The target was tyrosine--tRNA ligase from wheat (Triticum), the enzyme that attaches tyrosine to its tRNA. The sequence used may represent a single domain.

Target sequence: MMRAQVNLKIKQAFCPPKIVDKNPCLEYIQYIVFPWFDKFEVVRKENNGGNKTFLTMDELVADYEAGDLHPADVKPALAKAINEILKPVRDHFNSSSEAKILLNTVKKYRVSN

Much of the site was loop: the target's stretch from Ala13 to Ile19, which includes Phe14, Cys15, Pro16 and Pro17, along with Asp21, Lys22 and His70. Helices supplied Gln12, Asn48, Ala72 and Asp73. The binder was a nanobody of 116 residues, numbered sequentially along its chain rather than by an antibody scheme.

Starting nanobody: QVQLQESGGGLVQPGGSLRLSCAASGDVSSIDFVGWYRQSPGKQRELVATISSDGRTAHVYSVKGRFTISRENAKNAWYLQMNSLKPEDTGVYYCHAYNEDREESWGQGTQVTVSS

Modelled complex:
Amino acid sequence: MMRAQVNLKIKQAFCPPKIVDKNPCLEYIQYIVFPWFDKFEVVRKENNGGNKTFLTMDELVADYEAGDLHPADVKPALAKAINEILKPVRDHFNSSSEAKILLNTVKKYRVSN
Amino acid sequence: QVQLQESGGGLVQPGGSLRLSCAASGDVSSIDFVGWYRQSPGKQRELVATISSDGRTAHVYSVKGRFTISRENAKNAWYLQMNSLKPEDTGVYYCHAYNEDREESWGQGTQVTVSS
Repeated sequence: MMRAQVNLKIKQAFCPPKIVDKNPCLEYIQYIVFPWFDKFEVVRKENNGGNKTFLTMDELVADYEAGDLHPADVKPALAKAINEILKPVRDHFNSSSEAKILLNTVKKYRVSN
Repeated sequence: QVQLQESGGGLVQPGGSLRLSCAASGDVSSIDFVGWYRQSPGKQRELVATISSDGRTAHVYSVKGRFTISRENAKNAWYLQMNSLKPEDTGVYYCHAYNEDREESWGQGTQVTVSS
């Protein structure tokens, strides 16, 4: 998925203020970002709470439910994290030989499991 | 700028129903979420339910199954259908709009009193 498509999908994602239950943006953080990075980094203005790196999902949930972490700050941070995960994959597919090696490795790994 | 006006509050017996309305004017196309908040006596304003511009909804656990947020198609109006009302639902109910640029608008509130 291209960077513009990721940004658009996250912009359109349901991220209700203060509500964690069945919140797709928080689900992406819980099930994709934290398993990949063991953290979630938020960049925001001091007036909005300042920069914060969340080291656990529980810490994130506490701030989100309290209203201390706003959807307008979550979405850019999530888009950045997803694009960082996908950048090596995109760069790989732009190189035909490297893309073939990666695809074969992934296929081999999935077949052995 | 978005201006909000609530209506539909009143006195109702436990187990009764009310439907709150929120009418919006101004730059309503910029609205990302509309929410209903309530403020019980001596407490802070708390979120009750919210609806996105594309119609997806979320409700806090204490009202799930009893309250339903909705939007009037082709109008700039939102509703909170409140069923099975309890005394603890008593408070001032506020309509809230939040846009993509984190700008917020609040209505003036409508009183809901659930009492025998």

All structures and outcomes here were computed by structure prediction, and none was measured.

At the outset, the nanobody's Phe33 in CDR1 and Ser52, Arg56 and Ala58 in CDR2 gathered around the target's Phe14 loop. Framework residue Leu47 lay against the target's Lys18 and Ile19, while Tyr98 and Arg102 in CDR3 reached the region around its His70. Each mutant was made from the running best, initially this design, and compared with it.

## Mutant 1: position 98

The CDR3 substitution p.Tyr98Ile was predicted to improve binding. Tyrosine had rested against the target's His70, whereas isoleucine only grazed it. A smaller, wholly nonpolar side chain may have suited the spot, although the contacts alone did not explain the gain. This became the running best.

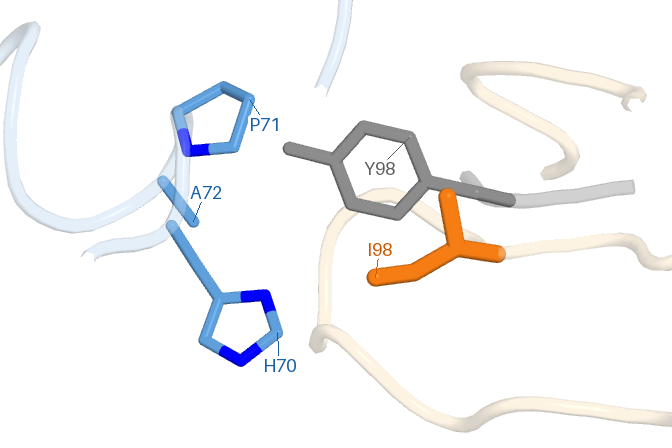
The p.Tyr98Ile substitution, with the old side chain in gray, the new one in orange and the target's His70, Pro71 and Ala72 in blue. Throughout, dashed lines are the polar contacts of just the one model drawn; a bond that most other predictions lack is treated as absent in the text.

## Mutant 2: position 100

Shortening an acidic CDR3 side chain with p.Glu100Asp was predicted to be neutral. The charge was preserved, and neither residue made lasting contact with the target. The running best kept its glutamate.

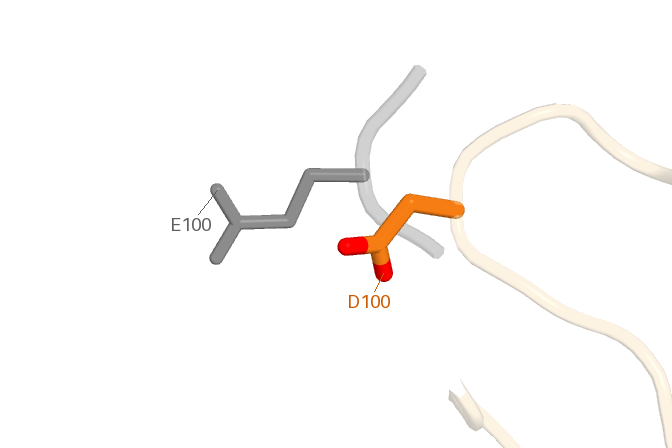
The p.Glu100Asp substitution, with no target residue near enough to draw.

## Mutant 3: positions 52 and 98

Together, p.Ser52Ala in CDR2 and p.Ile98Phe in CDR3 were predicted to be tolerated, with no clear change. Alanine met the target's Phe14 as serine had. Phenylalanine lay against the target's Pro17 and His70, making fuller contact than isoleucine, but the pair brought no net benefit and was not kept.

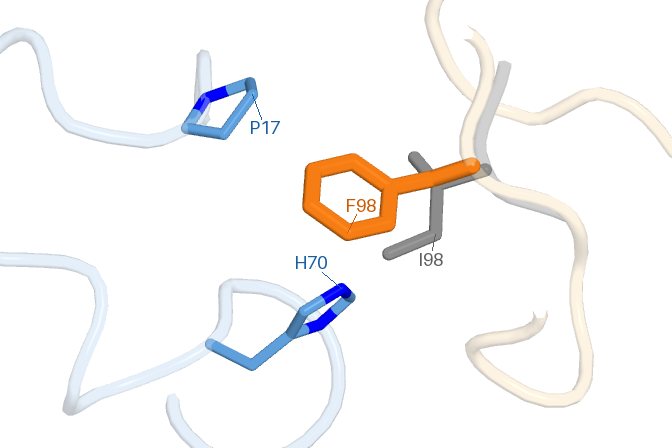
The p.Ile98Phe substitution beside the target's Pro17 and His70.

## Mutant 4: positions 33 and 102

Combining p.Phe33His in CDR1 with p.Arg102Lys in CDR3 was predicted to be severely damaging. Phe33 had covered the target's Phe14 through Pro17, and Arg102 had touched its Asn48 and formed a salt bridge with its Asp73. The mutant could not be placed reliably and was discarded. A polar ring may suit that nonpolar loop poorly, and lysine offers fewer hydrogen bonds than arginine, but either change could have been responsible.

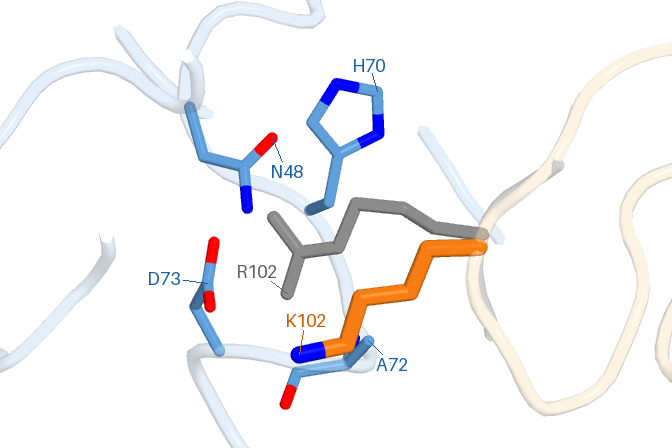
The p.Arg102Lys substitution near the target's Asn48, His70, Ala72 and Asp73, with the mutant laid onto the earlier design's pose.

## Mutant 5: positions 33 and 57

The calculation strongly disfavored p.Phe33Val with the CDR2 substitution p.Thr57Trp, and both were dropped. No trustworthy binding arrangement emerged. Valine may have been too small to cover the target's Phe14 through Pro17, or tryptophan too bulky where threonine had only brushed Phe14.

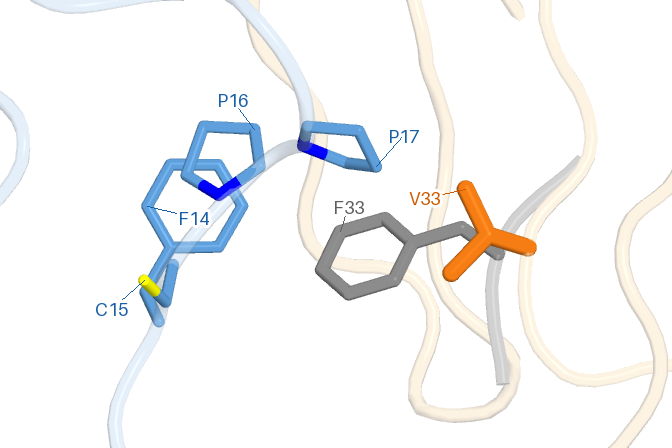
The p.Phe33Val substitution beside the target's Phe14, Cys15, Pro16 and Pro17.

## Mutant 6: positions 33 and 103

A mutant carrying p.Phe33Trp and, in CDR3, p.Glu103Gly was predicted to bind better. Tryptophan covered the same four target residues as phenylalanine, and position 103 had no persistent contact before or after. Proline rings stack well on aromatic faces, so the broader indole was a plausible contributor, though its effect was not isolated. Both substitutions joined the running best.

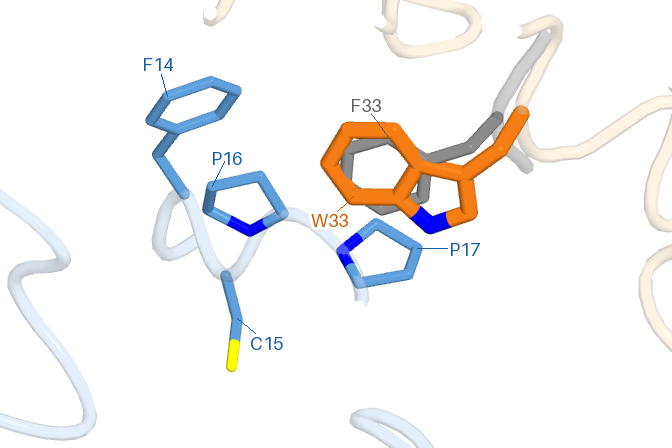
The p.Phe33Trp substitution beside the target's Phe14, Cys15, Pro16 and Pro17.

## Mutant 7: position 98

On its own, p.Ile98Arg was predicted to impair binding greatly. In the running best, Ile98 sat against the target's Pro17; with arginine, the complex could not be modelled with confidence. Since tyrosine, isoleucine and phenylalanine had all been accommodated, a long, charged side chain probably conflicted with this partly nonpolar spot. Isoleucine stayed.

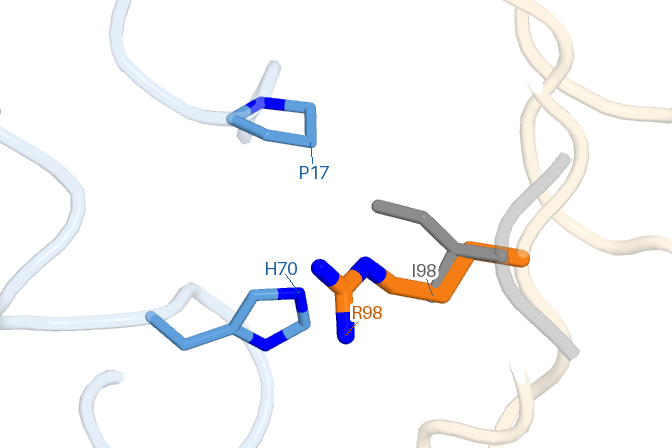
The p.Ile98Arg substitution near the target's Pro17 and His70.

## Mutant 8: positions 34 and 102

The pairing of p.Val34Met in CDR1 with p.Arg102His was disfavored by the calculation. Histidine retained arginine's hydrogen bond to the target's Asn48 and its contact with His70, and added Ala72, but the salt bridge to Asp73 disappeared. That loss may have mattered. So may methionine's fit within the nanobody, as position 34 had no steady hold on the target in either form. Neither change was retained.

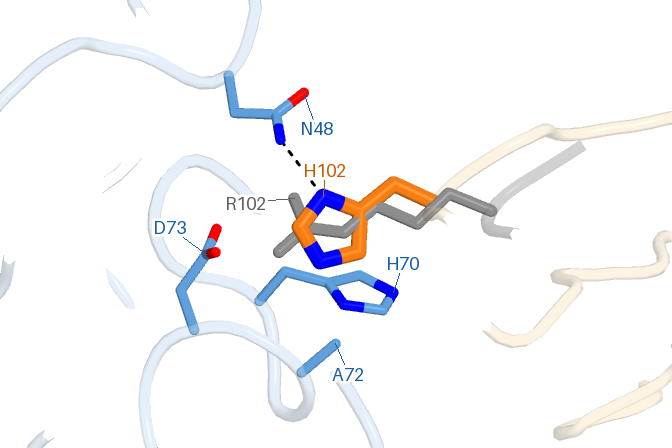
The p.Arg102His substitution among the target's Asn48, His70, Ala72 and Asp73.

## Mutant 9: positions 57, 101 and 102

The combination of p.Thr57Ala, p.Asp101Gly and p.Arg102His was predicted to be advantageous. Ala57 skimmed the target's Phe14 as threonine had, and Gly101 in CDR3 lightly touched its His70 and Ala72, where aspartate had made no regular contact.

His102 lay against the target's Asn48, His70 and Asp73, replacing arginine's salt bridge and Asn48 hydrogen bond with a hydrogen bond to Asp73. Glycine may have let the loop settle differently, or removed a charge unwelcome near Asp73. The credit could not be divided, and all three were carried forward.

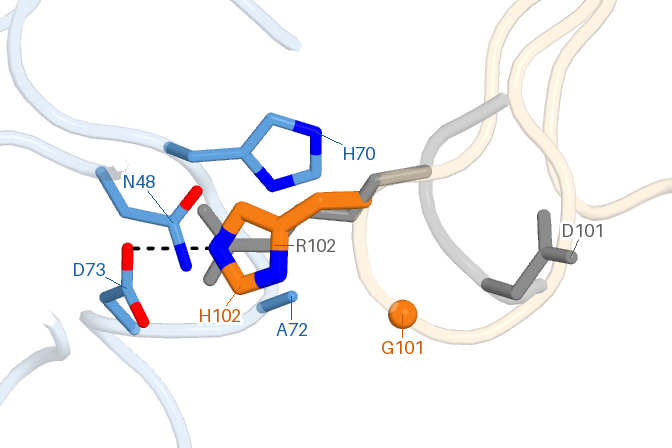
The p.Arg102His and p.Asp101Gly substitutions near the target's Asn48, His70, Ala72 and Asp73.

## Mutant 10: position 56

With p.Arg56Ala in CDR2, the nanobody was predicted to bind far worse. Arginine had hydrogen-bonded to the backbone of the target's Gln12 while lying against its Phe14. A methyl group cannot form that bond and offers little surface, which probably explained why no convincing complex was found. Arg56 was retained.

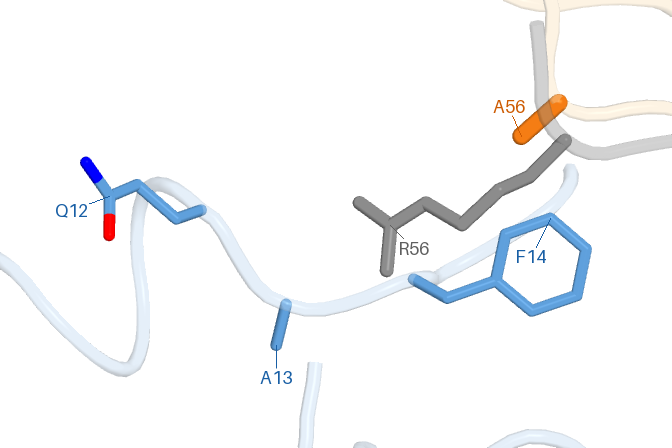
The p.Arg56Ala substitution near the target's Gln12, Ala13 and Phe14.

## Mutant 11: positions 33 and 101

Introducing p.Trp33Tyr with p.Gly101Ile was predicted to be highly damaging. Tyrosine kept tryptophan's four target partners and added a hydrogen bond to the Cys15 backbone, while the nanobody's Thr50 and Ser52 gained contact with the target's Pro16 and Phe14, respectively. Ile101 still brushed the target's Ala72 but no longer His70.

These contacts did little to explain so large a decline. The smaller ring or a less flexible CDR3 might have been the cause, and the pair was set aside.

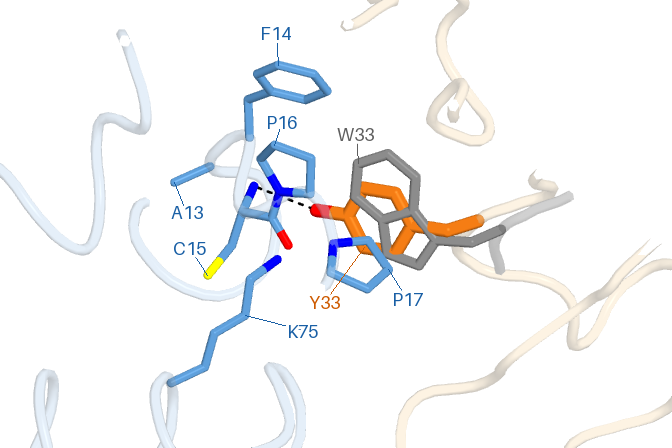
The p.Trp33Tyr substitution with the target's Ala13 through Pro17 and Lys75.

## Mutant 12: positions 56, 57 and 101

The trio of p.Arg56Leu, p.Ala57Val and p.Gly101Thr was heavily disfavored by the calculation. The mutant's placement was uncertain, and it was abandoned. Leucine's side chain could not replace the hydrogen bond to the target's Gln12, a likely cost given mutant 10. However, branched side chains also arrived at two positions where small residues had just grazed the target.

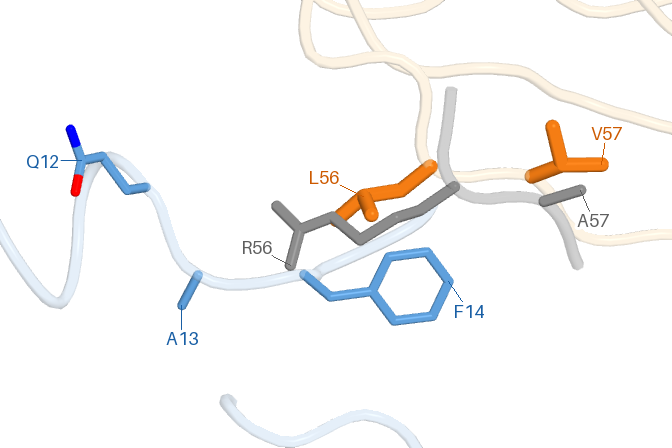
The p.Arg56Leu and p.Ala57Val substitutions near the target's Gln12, Ala13 and Phe14.

## Mutant 13: position 99

The CDR3 substitution p.Asn99Ile was favored by the calculation and entered the running best. Neither side chain engaged the target consistently, but the nanobody's Thr50 now met the target's Pro17, and its Ile98 met His70. The effect was presumably indirect, perhaps because a branched residue restricted the shape of CDR3.

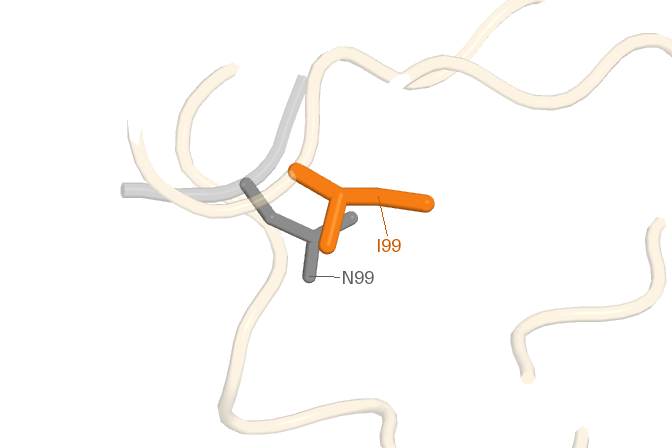
The p.Asn99Ile substitution, with no target residue near enough to draw.

## Mutant 14: position 56

The charge-preserving p.Arg56Lys was predicted to impair binding. Lysine still lay against the target's Phe14 but lacked the hydrogen bond to Gln12, and the nanobody's Tyr37 lost contact with the target's Lys18. Positive charge alone seemed insufficient, suggesting that arginine's reach and flat guanidinium group mattered. The running best was unchanged.

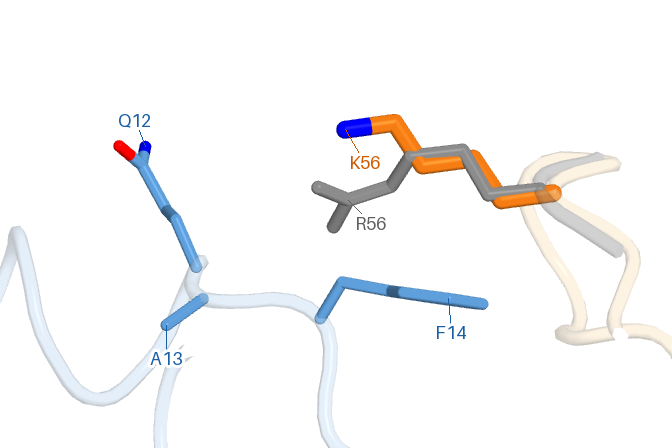
The p.Arg56Lys substitution near the target's Gln12, Ala13 and Phe14.

## Mutant 15: position 100

Tried again in the altered CDR3, p.Glu100Asp was predicted to improve binding and was adopted. Position 100 still had no stable target contact, and the nanobody's Tyr37 and Ile98 lost their contacts with the target's Lys18 and His70, respectively. The contacts left the gain unexplained. The contrast with mutant 2 suggested that the effect depended on the surrounding sequence.

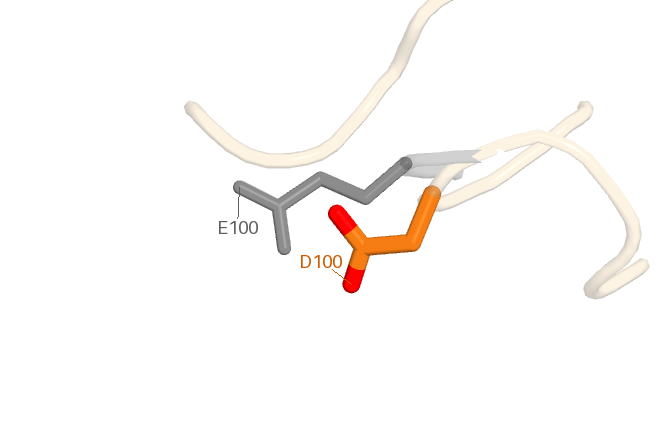
The p.Glu100Asp substitution, with no target residue close enough to show.

## Mutant 16: positions 57, 58 and 102

A nanobody with p.Ala57Gly, p.Ala58Asp and p.His102Thr was predicted to bind much worse, and in a different pose. Ala57 had skimmed the target's Phe14 and Ala58 had nestled against Phe14 and Pro16, but neither replacement held a contact. Thr102 touched the target's Pro71 and Ala72, without histidine's hydrogen bonds to Asn48 and Asp73. Placing a charge beside nonpolar rings and losing those bonds were both plausible causes. None of the three was kept.

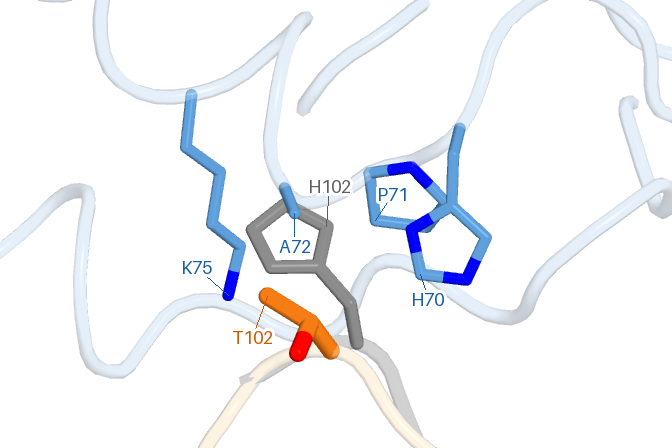
The p.His102Thr substitution with the target's His70, Pro71, Ala72 and Lys75, and the old binder laid onto the new pose.

## What the predictions favored

The best design overall was mutant 15, which had a confidently modelled interface and was predicted to bind far better than the start. It carried p.Phe33Trp, p.Thr57Ala, p.Tyr98Ile, p.Asn99Ile, p.Glu100Asp, p.Asp101Gly, p.Arg102His and p.Glu103Gly.

Final nanobody: QVQLQESGGGLVQPGGSLRLSCAASGDVSSIDWVGWYRQSPGKQRELVATISSDGRAAHVYSVKGRFTISRENAKNAWYLQMNSLKPEDTGVYYCHAIIDGHGESWGQGTQVTVSS

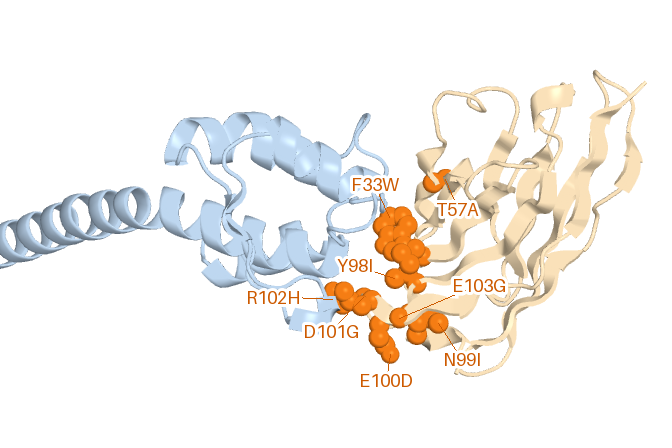
The final complex, with the target in pale blue, the nanobody in pale orange and side chains that differ from the start as orange spheres.

The predictions favored nonpolar cover for the target's Phe14 through Pro17: a large aromatic ring at nanobody position 33, with tryptophan in the best design, a small alanine at 58, and a hydrophobic residue such as isoleucine at 98. The nanobody's Thr50 and Leu47 added contacts with the target's Pro17 and Ile19, and its Lys64 formed a salt bridge with the target's Asp21 despite nearby Lys22, though these three were never varied.

Polar contacts flanked that patch. The calculation favored Arg56 for reaching the target's Gln12 backbone, and a residue at 102 able to bond with the target's Asn48 and Asp73, as histidine did alongside Ala57 and Gly101. Ile99 and Asp100 appeared to help indirectly.

The clearest things to avoid, according to the predictions, were replacing Arg56 and putting arginine at 98. Smaller or more polar residues at 33, aspartate at 58, and bulky or branched residues at 57 or 101 also warranted caution, although they were disfavored only in combination with other substitutions.